The target was the HTH asnC-type domain-containing protein from Pseudomonadota.

Target sequence: MDDFDRKLLGIMQSDCTLSHAEMGRQVSLSASAVRRRLAALRTSGVIAAEVAVLGSAAQTGITVITSVAFERETPAVYDDFRARMRGDANVLQCYSVAGQADFILVVAAFSLEAYEAWGERVLLADPAIRRYDSYVAWSTTKFTTRRPVFE

Starting minibinder sequence: MSRADLRKALKKDPAFRAAIGGSPVGWRLISVEKEGEDVVLKRIKNLETGERLAARVRYRDGKIVDVEVRPER

Computed backbone of the complex, before any changes:
């Protein structure tokens, strides 16, 4: 991945709807060169997804950040949990973390009642899970997928 | 007992209501921790006052047989 690709990724992280000609003007490439490079970045998986991010007016329900700690820490138990989280539409994000918790989740639910019912069904019912803690997000000060450049 | 029945039972528990000192408005479950196979520790917090309570719920055959509520810091 060269300097042109890094510049294109910077643009794509801010606004992926710009034309290839506009991107080309910003990074000094032809539109066709931009198209070819972006296609390669998508095919290689460097660009993992291109999706709309909904504004608050279109979002309903609540977001709850949930820490999960396991009683038994085997690879099979963790793999099973990851698969269940990957398949659960309420789970927006699932991170394996270092610390007192084993996973941090970002969970969407229609209401606090729905979240509590989900947690009981999905987390409490799992005998391998020792504890989970819930942090209801009352507001979102910042959300971004744009990674800074570390030099 | 179903999860809906559990929630209703906890919120209607006289010891729980006495421990929160009034209306259940603003009280939310923030932590669930298993203590062995029969006991679940449920921590609740009043999101308006910051007060915390812990409810130790003992189960037998899937039913609540004991609830013990105490203040927590």
């Amino acid at each position: 991945m060269d300097d042109f690709d890094r510049k294109l990724l910077g643009i794509m992280q801010s606004d992926c709807t710009l034309s290839h000609a506009e991107m080309g003007r910003q990074v000094s490439l032809s539109a066709s060169a931009v198209r070819r490079r972006l296609a390669a970045l998508r095919t290689s998986g460097v660009i993992a997804a291109e999706v709309a991010v909904l504004g608050s007016a279109a979002q309903t329900g609540i977001t709850v950040i949930t820490s999960v700690a396991f009683e038994r820490e085997t690879p099979a138990v963790y793999d099973d949990f990851r698969a269940r989280m990957r398949g659960d539409a309420n789970v927006l994000q699932c991170y394996s973390v270092a610390g007192q918790a084993d996973f941090i989740l970002v969970v969407a639910a229609f209401s606090l009642e729905a979240y509590e019912a989900w947690g009981e069904r999905v987390l409490l019912a799992d005998p391998a899970i020792r504890r989970y803690d819930s942090y209801v997000a009352w507001s979102t000060t910042k959300f971004t997928t744009r990674r800074p450049v570390f030099e | 007992m179903s999860r809906a029945d559990l929630r209703k039972a906890l919120k209607k528990d006289p010891a729980f209501r006495a421990a929160i000192g009034g209306s259940p408005v603003g009280w939310r479950l923030i932590s669930v921790e298993k203590e062995g196979e029969d006991v679940v520790l449920k921590r609740i917090k009043n999101l308006e006052t910051g007060e915390r309570l812990a409810a130790r719920v003992r189960y037998r055959d899937g039913k609540i047989v004991d609830v013990e509520v105490r203040p927590e810091r």

All structures and binding effects described here were computed, not measured.

## Mutant 1: position 33

The binder replacement p.Glu33Asp was predicted to reduce affinity relative to the parent, meaning the best design so far, here the starting sequence. It shortened an acidic side chain in the first strand. Neither design could be placed reliably on the target, so contacts offered no explanation.

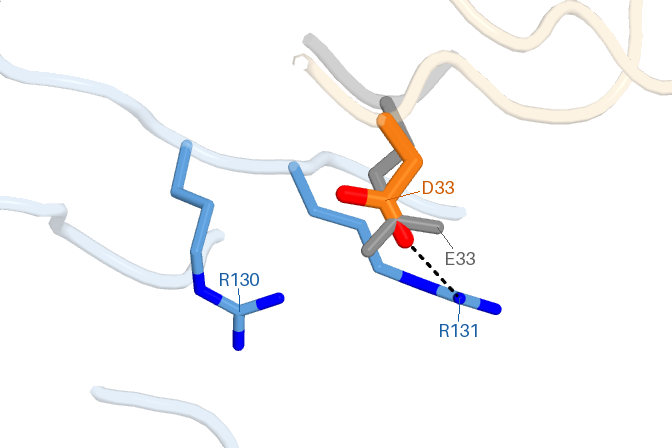
The p.Glu33Asp site, with the old side chain in gray, the new one in orange, and target Arg130 and Arg131 in blue. The close-ups each come from a single predicted structure, whose polar contacts are dashed; some don't hold up in repeat predictions, and the text doesn't count them.

## Mutant 2: positions 6 and 34

The pair p.Leu6Ser/p.Lys34Leu impaired predicted binding and was dropped. It made a hydrophobic position in the first helix polar and a charged position in the first strand hydrophobic. The binding mode remained uncertain, and the two effects could not be separated.

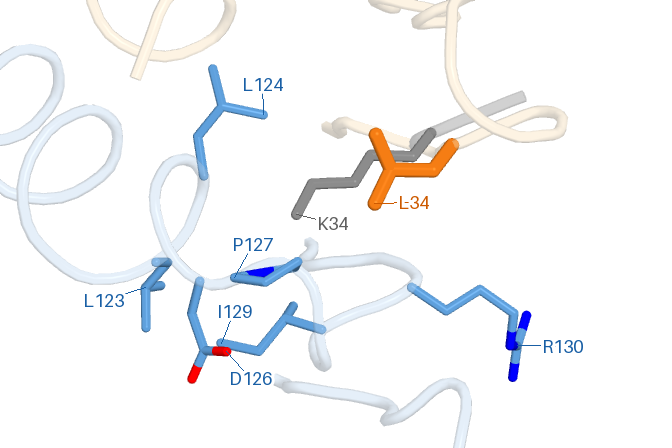
The p.Lys34Leu site with target Leu124, Asp126, Pro127 and Arg130.

## Mutant 3: positions 33 and 34

After p.Glu33Arg/p.Lys34Leu, the modelled interface was plausibly less stable, and the parent stayed. One charge on the first strand was reversed and its neighbour removed, again without a dependable model of the complex.

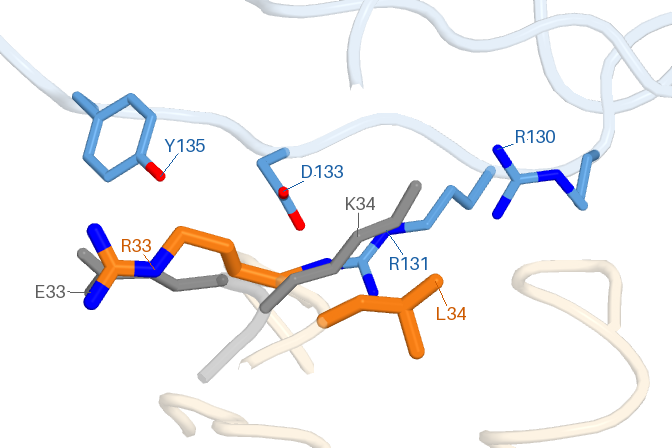
The p.Glu33Arg/p.Lys34Leu sites with target Arg130, Arg131 and Asp133, the old binder laid onto the new pose.

## Mutant 4: position 34

With p.Lys34Trp, predicted binding worsened, and the replacement was discarded. Every mutant with a large hydrophobic residue here had fared worse, hinting that such side chains suited the position poorly, though no trustworthy contacts supported the idea.

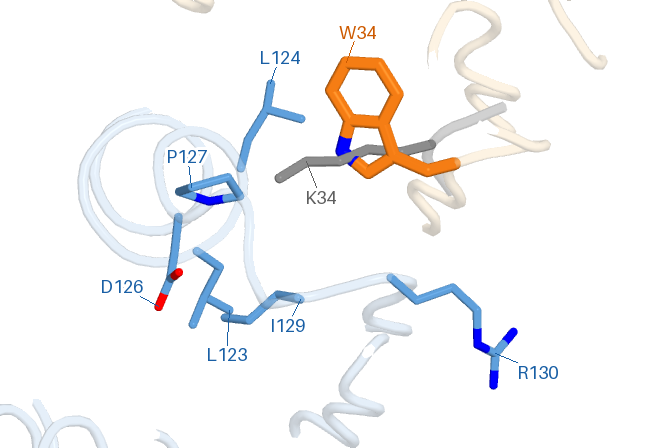
The p.Lys34Trp site with target Leu124, Asp126, Pro127 and Arg130.

## Mutant 5: position 33

The computed interface for p.Glu33Trp was likely worse than that of the parent, which was retained. A bulky aromatic ring replaced the strand's carboxylate, but the binder's placement was too uncertain to show why this hurt.

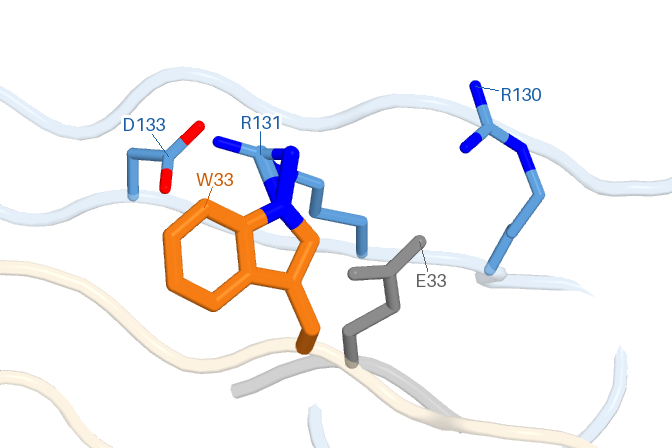
The p.Glu33Trp site with target Arg130, Arg131 and Asp133.

## Mutant 6: position 31

The p.Ser31Met replacement lowered predicted affinity and was not kept. It exchanged a small hydroxyl side chain in the first strand for a longer, nonpolar one, and the binding mode stayed unresolved.

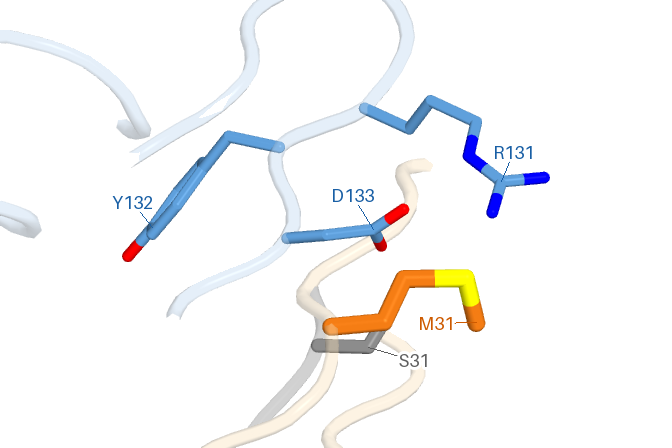
The p.Ser31Met site with target Arg131, Tyr132 and Asp133.

## Mutant 7: positions 7 and 28

The pair p.Arg7Pro/p.Arg28Tyr improved predicted binding and became the parent. The binder now took a credible position, with Pro7 in its first helix against target Glu120 and Tyr28 in its first strand against target Leu112. Rings may have fitted this helical surface better than two long, flexible arginines, but neither replacement was tested alone.

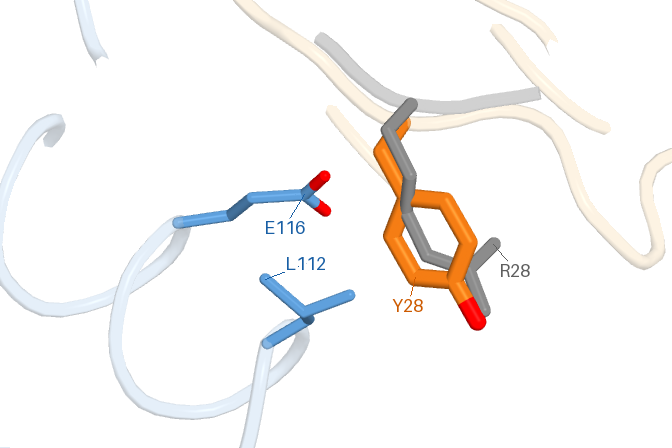
The p.Arg28Tyr site with target Leu112 and Glu116.

## Mutant 8: position 43

After p.Arg43Phe, the modelled interface was plausibly far more stable, and the replacement was carried forward. Arg43, in the binder's second strand, had sat near the likewise positive target Arg131, whereas Phe43 only grazed target Glu116.

The binder also shifted. Its Arg3 and Pro7 came to rest on target Leu124 and its Tyr28 reached target Glu113, while its Lys34 lost packing with target Leu124 and hydrogen bonds to the backbone of Leu124 and Asp126. Relief of repulsion and the new seating probably mattered more than the ring's own contact.

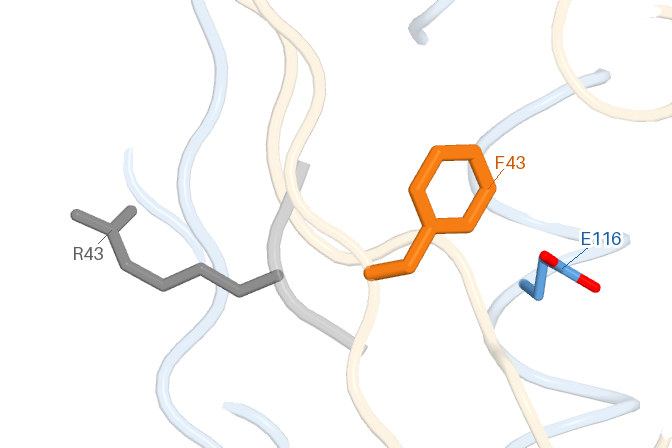
The p.Arg43Phe site with target Glu116, the old binder laid onto the new pose.

## Mutant 9: position 34

With p.Lys34Gly, predicted binding held, and the parent stayed. Binder Lys34 had formed a salt bridge with target Glu71, hydrogen-bonded to the backbone of Pro127 and lain against Arg130. Glycine kept only the main-chain hydrogen bond with Arg130, while binder Arg3 gained bonds to the target backbone at Asp126 and Ile129. The lysine side chain thus appeared dispensable despite its contacts.

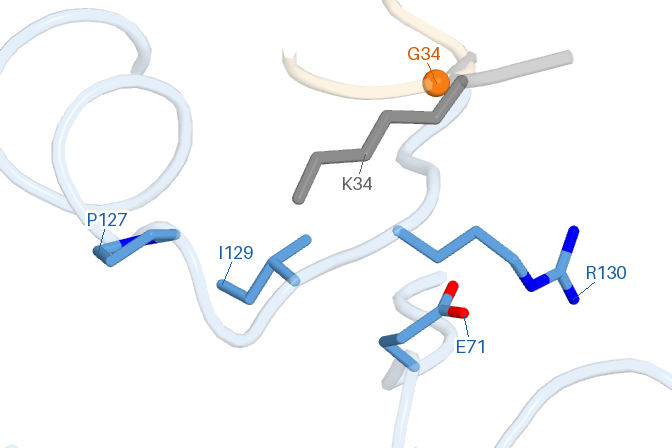
The p.Lys34Gly site with target Glu71, Pro127, Ile129 and Arg130.

## Mutant 10: position 27

The computed interface for p.Trp27Arg was likely far worse than the parent's, and the mutant was dropped. Both side chains at this loop position merely brushed target Glu116. Elsewhere, binder Ile44 lost its contact with target Leu112, although binder Arg3 again bonded to the target backbone at Asp126 and Ile129. Direct contacts did not explain so large a loss; the tryptophan may have supported the binder's own structure.

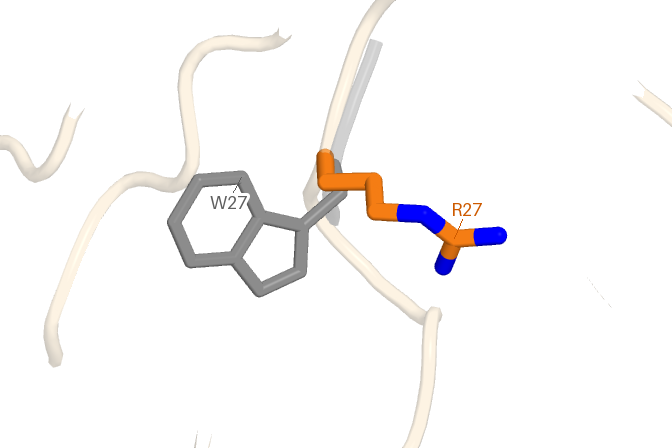
The p.Trp27Arg site, with no target residue close enough to be drawn.

## Mutant 11: positions 3 and 4

The p.Arg3Lys/p.Ala4Gly mutant was predicted to reduce affinity sharply and was set aside. In the parent's first helix, Arg3 had rested on target Leu124, and Ala4 had lightly touched target Glu120, Leu124 and Ala125. The mutant could no longer be placed reliably. Glycine tends to destabilise helices, a possible cause, but this pair alone could not establish that.

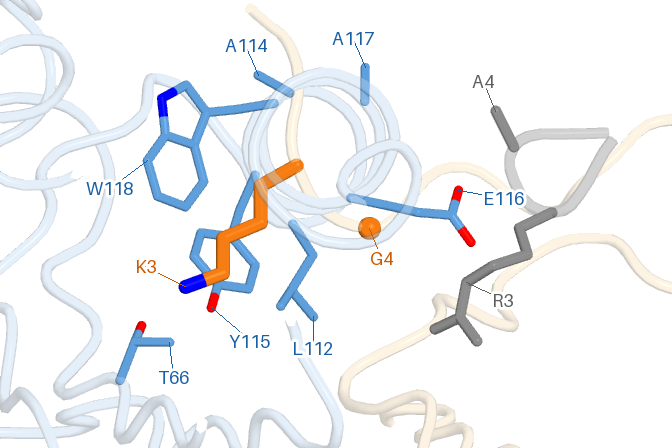
The p.Arg3Lys/p.Ala4Gly mutant laid onto the parent's pose, with target residues including Leu112, Tyr115 and Glu116.

## Mutant 12: position 32

The p.Val32Met replacement improved predicted binding and joined the parent. Valine in the first strand had contacted target Leu124 and Tyr132 and made a main-chain hydrogen bond with Tyr132. Methionine kept all of this and also reached target Ile129 and Arg130, suggesting that its longer, flexible side chain filled a largely hydrophobic patch more fully. Binder Arg3 gained bonds to the target backbone at Asp126 and Ile129, but these had also appeared in mutants that brought no benefit.

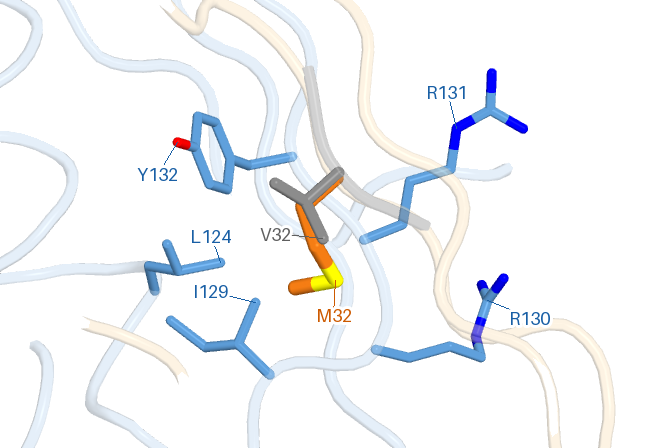
The p.Val32Met site with target Leu124, Ile129, Arg130 and Tyr132.

## Mutant 13: position 33

After p.Glu33Arg, the modelled interface was plausibly as stable as before, and the parent stayed. Binder Glu33 had formed salt bridges with target Arg130 and Arg131. Arginine still lay against Arg131 but turned attraction into a like-charge encounter. The contacts did not explain this tolerance, although solvent-exposed salt bridges often contribute little.

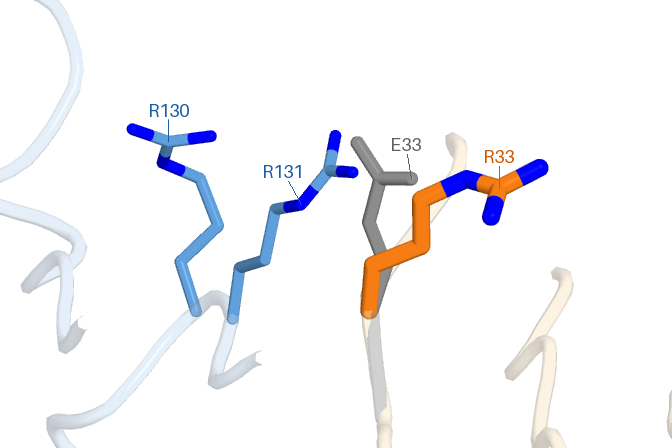
The p.Glu33Arg site with target Arg130 and Arg131.

## Mutant 14: positions 31 and 41

With p.Ser31Ala/p.Leu41Lys, predicted binding worsened greatly, and the pair was discarded. Binder Ser31 had touched and hydrogen-bonded to target Asp133, while Leu41 in the second strand had only skimmed target Leu124. The mutant had no well-defined binding mode. Loss of the hydroxyl, a charge at a formerly hydrophobic position, or both could have been responsible.

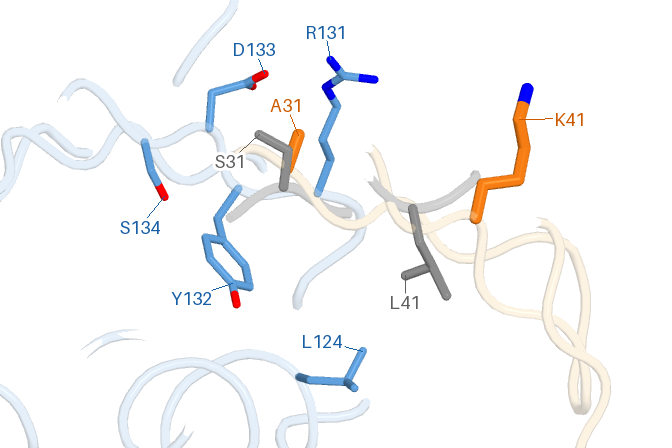
The p.Ser31Ala/p.Leu41Lys sites with target Leu124, Tyr132 and Asp133.

## Mutant 15: position 3

The computed interface for p.Arg3Leu was likely on a par with that of the parent, which was retained. Binder Arg3 had leaned on target Leu124 and hydrogen-bonded to the backbone of Leu124, Asp126 and Ile129; leucine kept only a glancing contact with Leu124. Binder Lys34 gained a bond to the backbone of target Ile129, while binder Met32 lost contact with that residue. The arginine's bonds seemed either minor or replaceable.

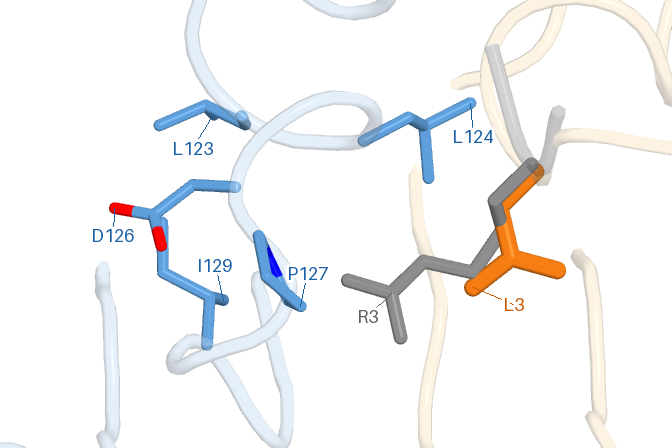
The p.Arg3Leu site with target Leu124, Asp126 and Ile129.

## Mutant 16: position 3

The p.Arg3Lys replacement was predicted to be affinity-neutral and was not adopted. Lysine stayed against target Leu124 without the arginine's hydrogen bonds. This pointed to p.Ala4Gly as the likelier problem in mutant 11, with the caveat that the parent had since acquired Met32.

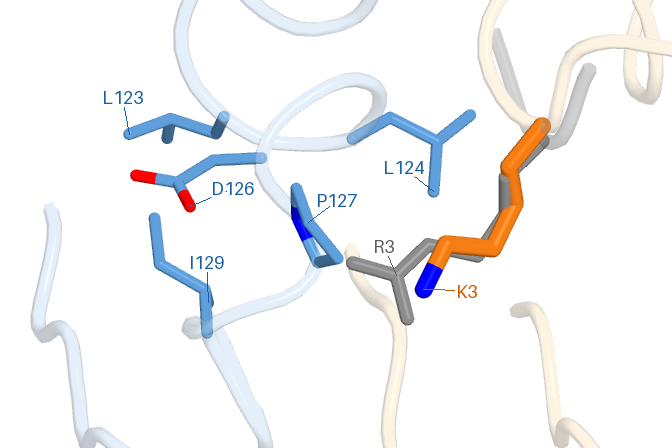
The p.Arg3Lys site with target Leu124, Asp126 and Ile129.

## Mutant 17: positions 3 and 30

The pair p.Arg3Tyr/p.Ile30Val did not appreciably move predicted binding, so the parent stayed. Binder Tyr3 contacted target Leu124 and made a main-chain hydrogen bond with it, but lacked the bonds to Asp126 and Ile129. As in mutant 15, target Ile129 gained a bond from binder Lys34 and lost contact with binder Met32. In the first strand, Val30 preserved the hydrogen bonds to target Ser134, which came from the binder's backbone.

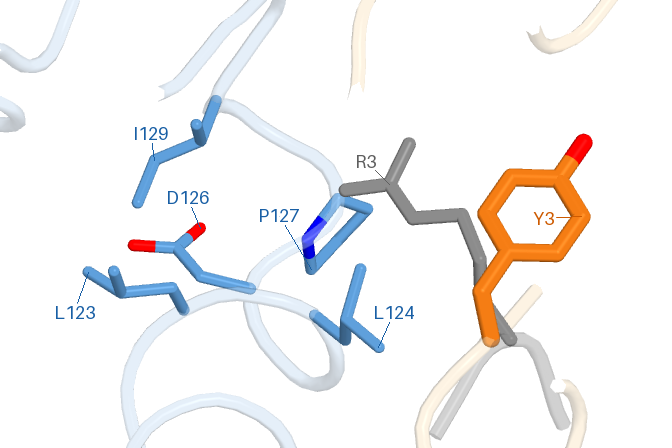
The p.Arg3Tyr site with target Leu124, Asp126 and Ile129.

## Mutant 18: positions 4 and 11

After p.Ala4Leu/p.Lys11Glu, the modelled interface was plausibly far less stable, and both helix replacements were dropped. Binder Leu4 kept alanine's contact with target Ala125 and added Glu120. Binder Lys11 had formed a salt bridge with target Glu116, whereas Glu11 found no lasting partner. Binder Pro7 also left target Glu120, and binder Lys34 lost its bond to the backbone of target Pro127. Charge reversal beside an acidic helix was a reasonable suspect, but crowding by leucine could not be excluded.

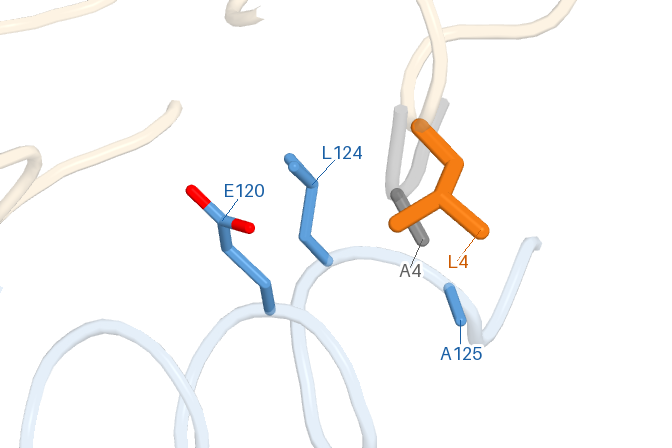
The p.Ala4Leu site with target Glu120, Leu124 and Ala125.

## Mutant 19: position 30

With p.Ile30Met, predicted binding held, and the parent was retained. Methionine kept the strand's hydrogen bonds to target Ser134 and added packing against target Leu112, Tyr115 and Ser134. Since isoleucine, valine and methionine all appeared acceptable, this position probably contributed mainly through its backbone.

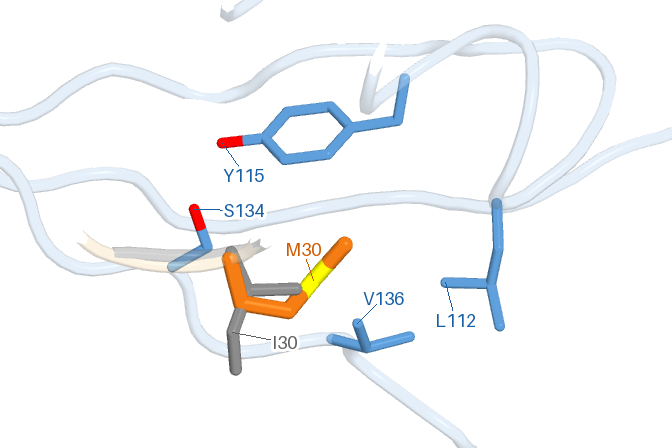
The p.Ile30Met site with target Leu112, Tyr115, Ser134 and Val136.

## What the predictions favored

The best design was mutant 12, which carried p.Arg7Pro/p.Arg28Tyr/p.Val32Met/p.Arg43Phe. It had a confidently modelled interface and was predicted to bind far better than the start.

Final sequence: MSRADLPKALKKDPAFRAAIGGSPVGWYLISMEKEGEDVVLKFIKNLETGERLAARVRYRDGKIVDVEVRPER

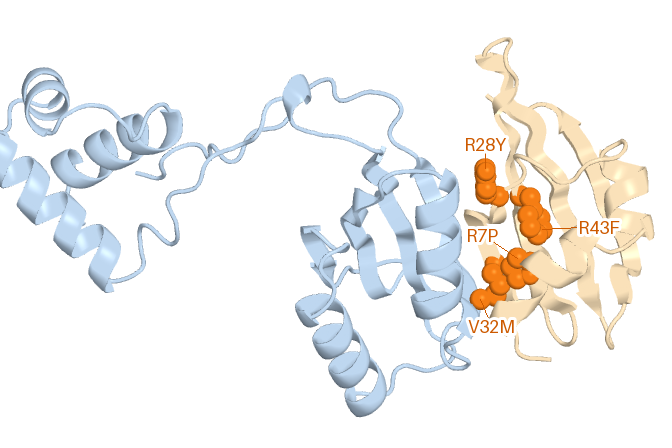
The final complex, with the target in pale blue, the binder in pale orange, and side chains that differ from the start as orange spheres.

The predictions favored a binder strand whose backbone at positions 30, 32 and 34 paired with target Ser134, Tyr132 and Arg130. Along it, the clearest side-chain preference was for a long, flexible hydrophobic residue at 32, reaching target Leu124, Ile129 and Tyr132. A small hydrogen-bonding residue at 31, facing target Asp133, also seemed worth keeping.

Against the target's helical surface, the favored binder set Pro7 on Glu120 and Leu124, Tyr28 and Ile44 on Leu112, a small Ala4 on Ala125 and a positive Lys11 opposite Glu116, although none of these was tested in isolation. Single replacements strongly favored aromatic residues over arginine at binder positions 27 and 43, even though both rings scarcely met the target.

Binder positions 3 and 30 were tolerant, and improved parents also accepted arginine at 33 or glycine at 34. The choices to avoid were arginine at 27 or 43, the unfavorable pairs that altered Ala4, Lys11, Ser31 or Leu41, and, on weaker evidence from the starting design, methionine at 31, aspartate or tryptophan at 33 and large hydrophobic residues at 34.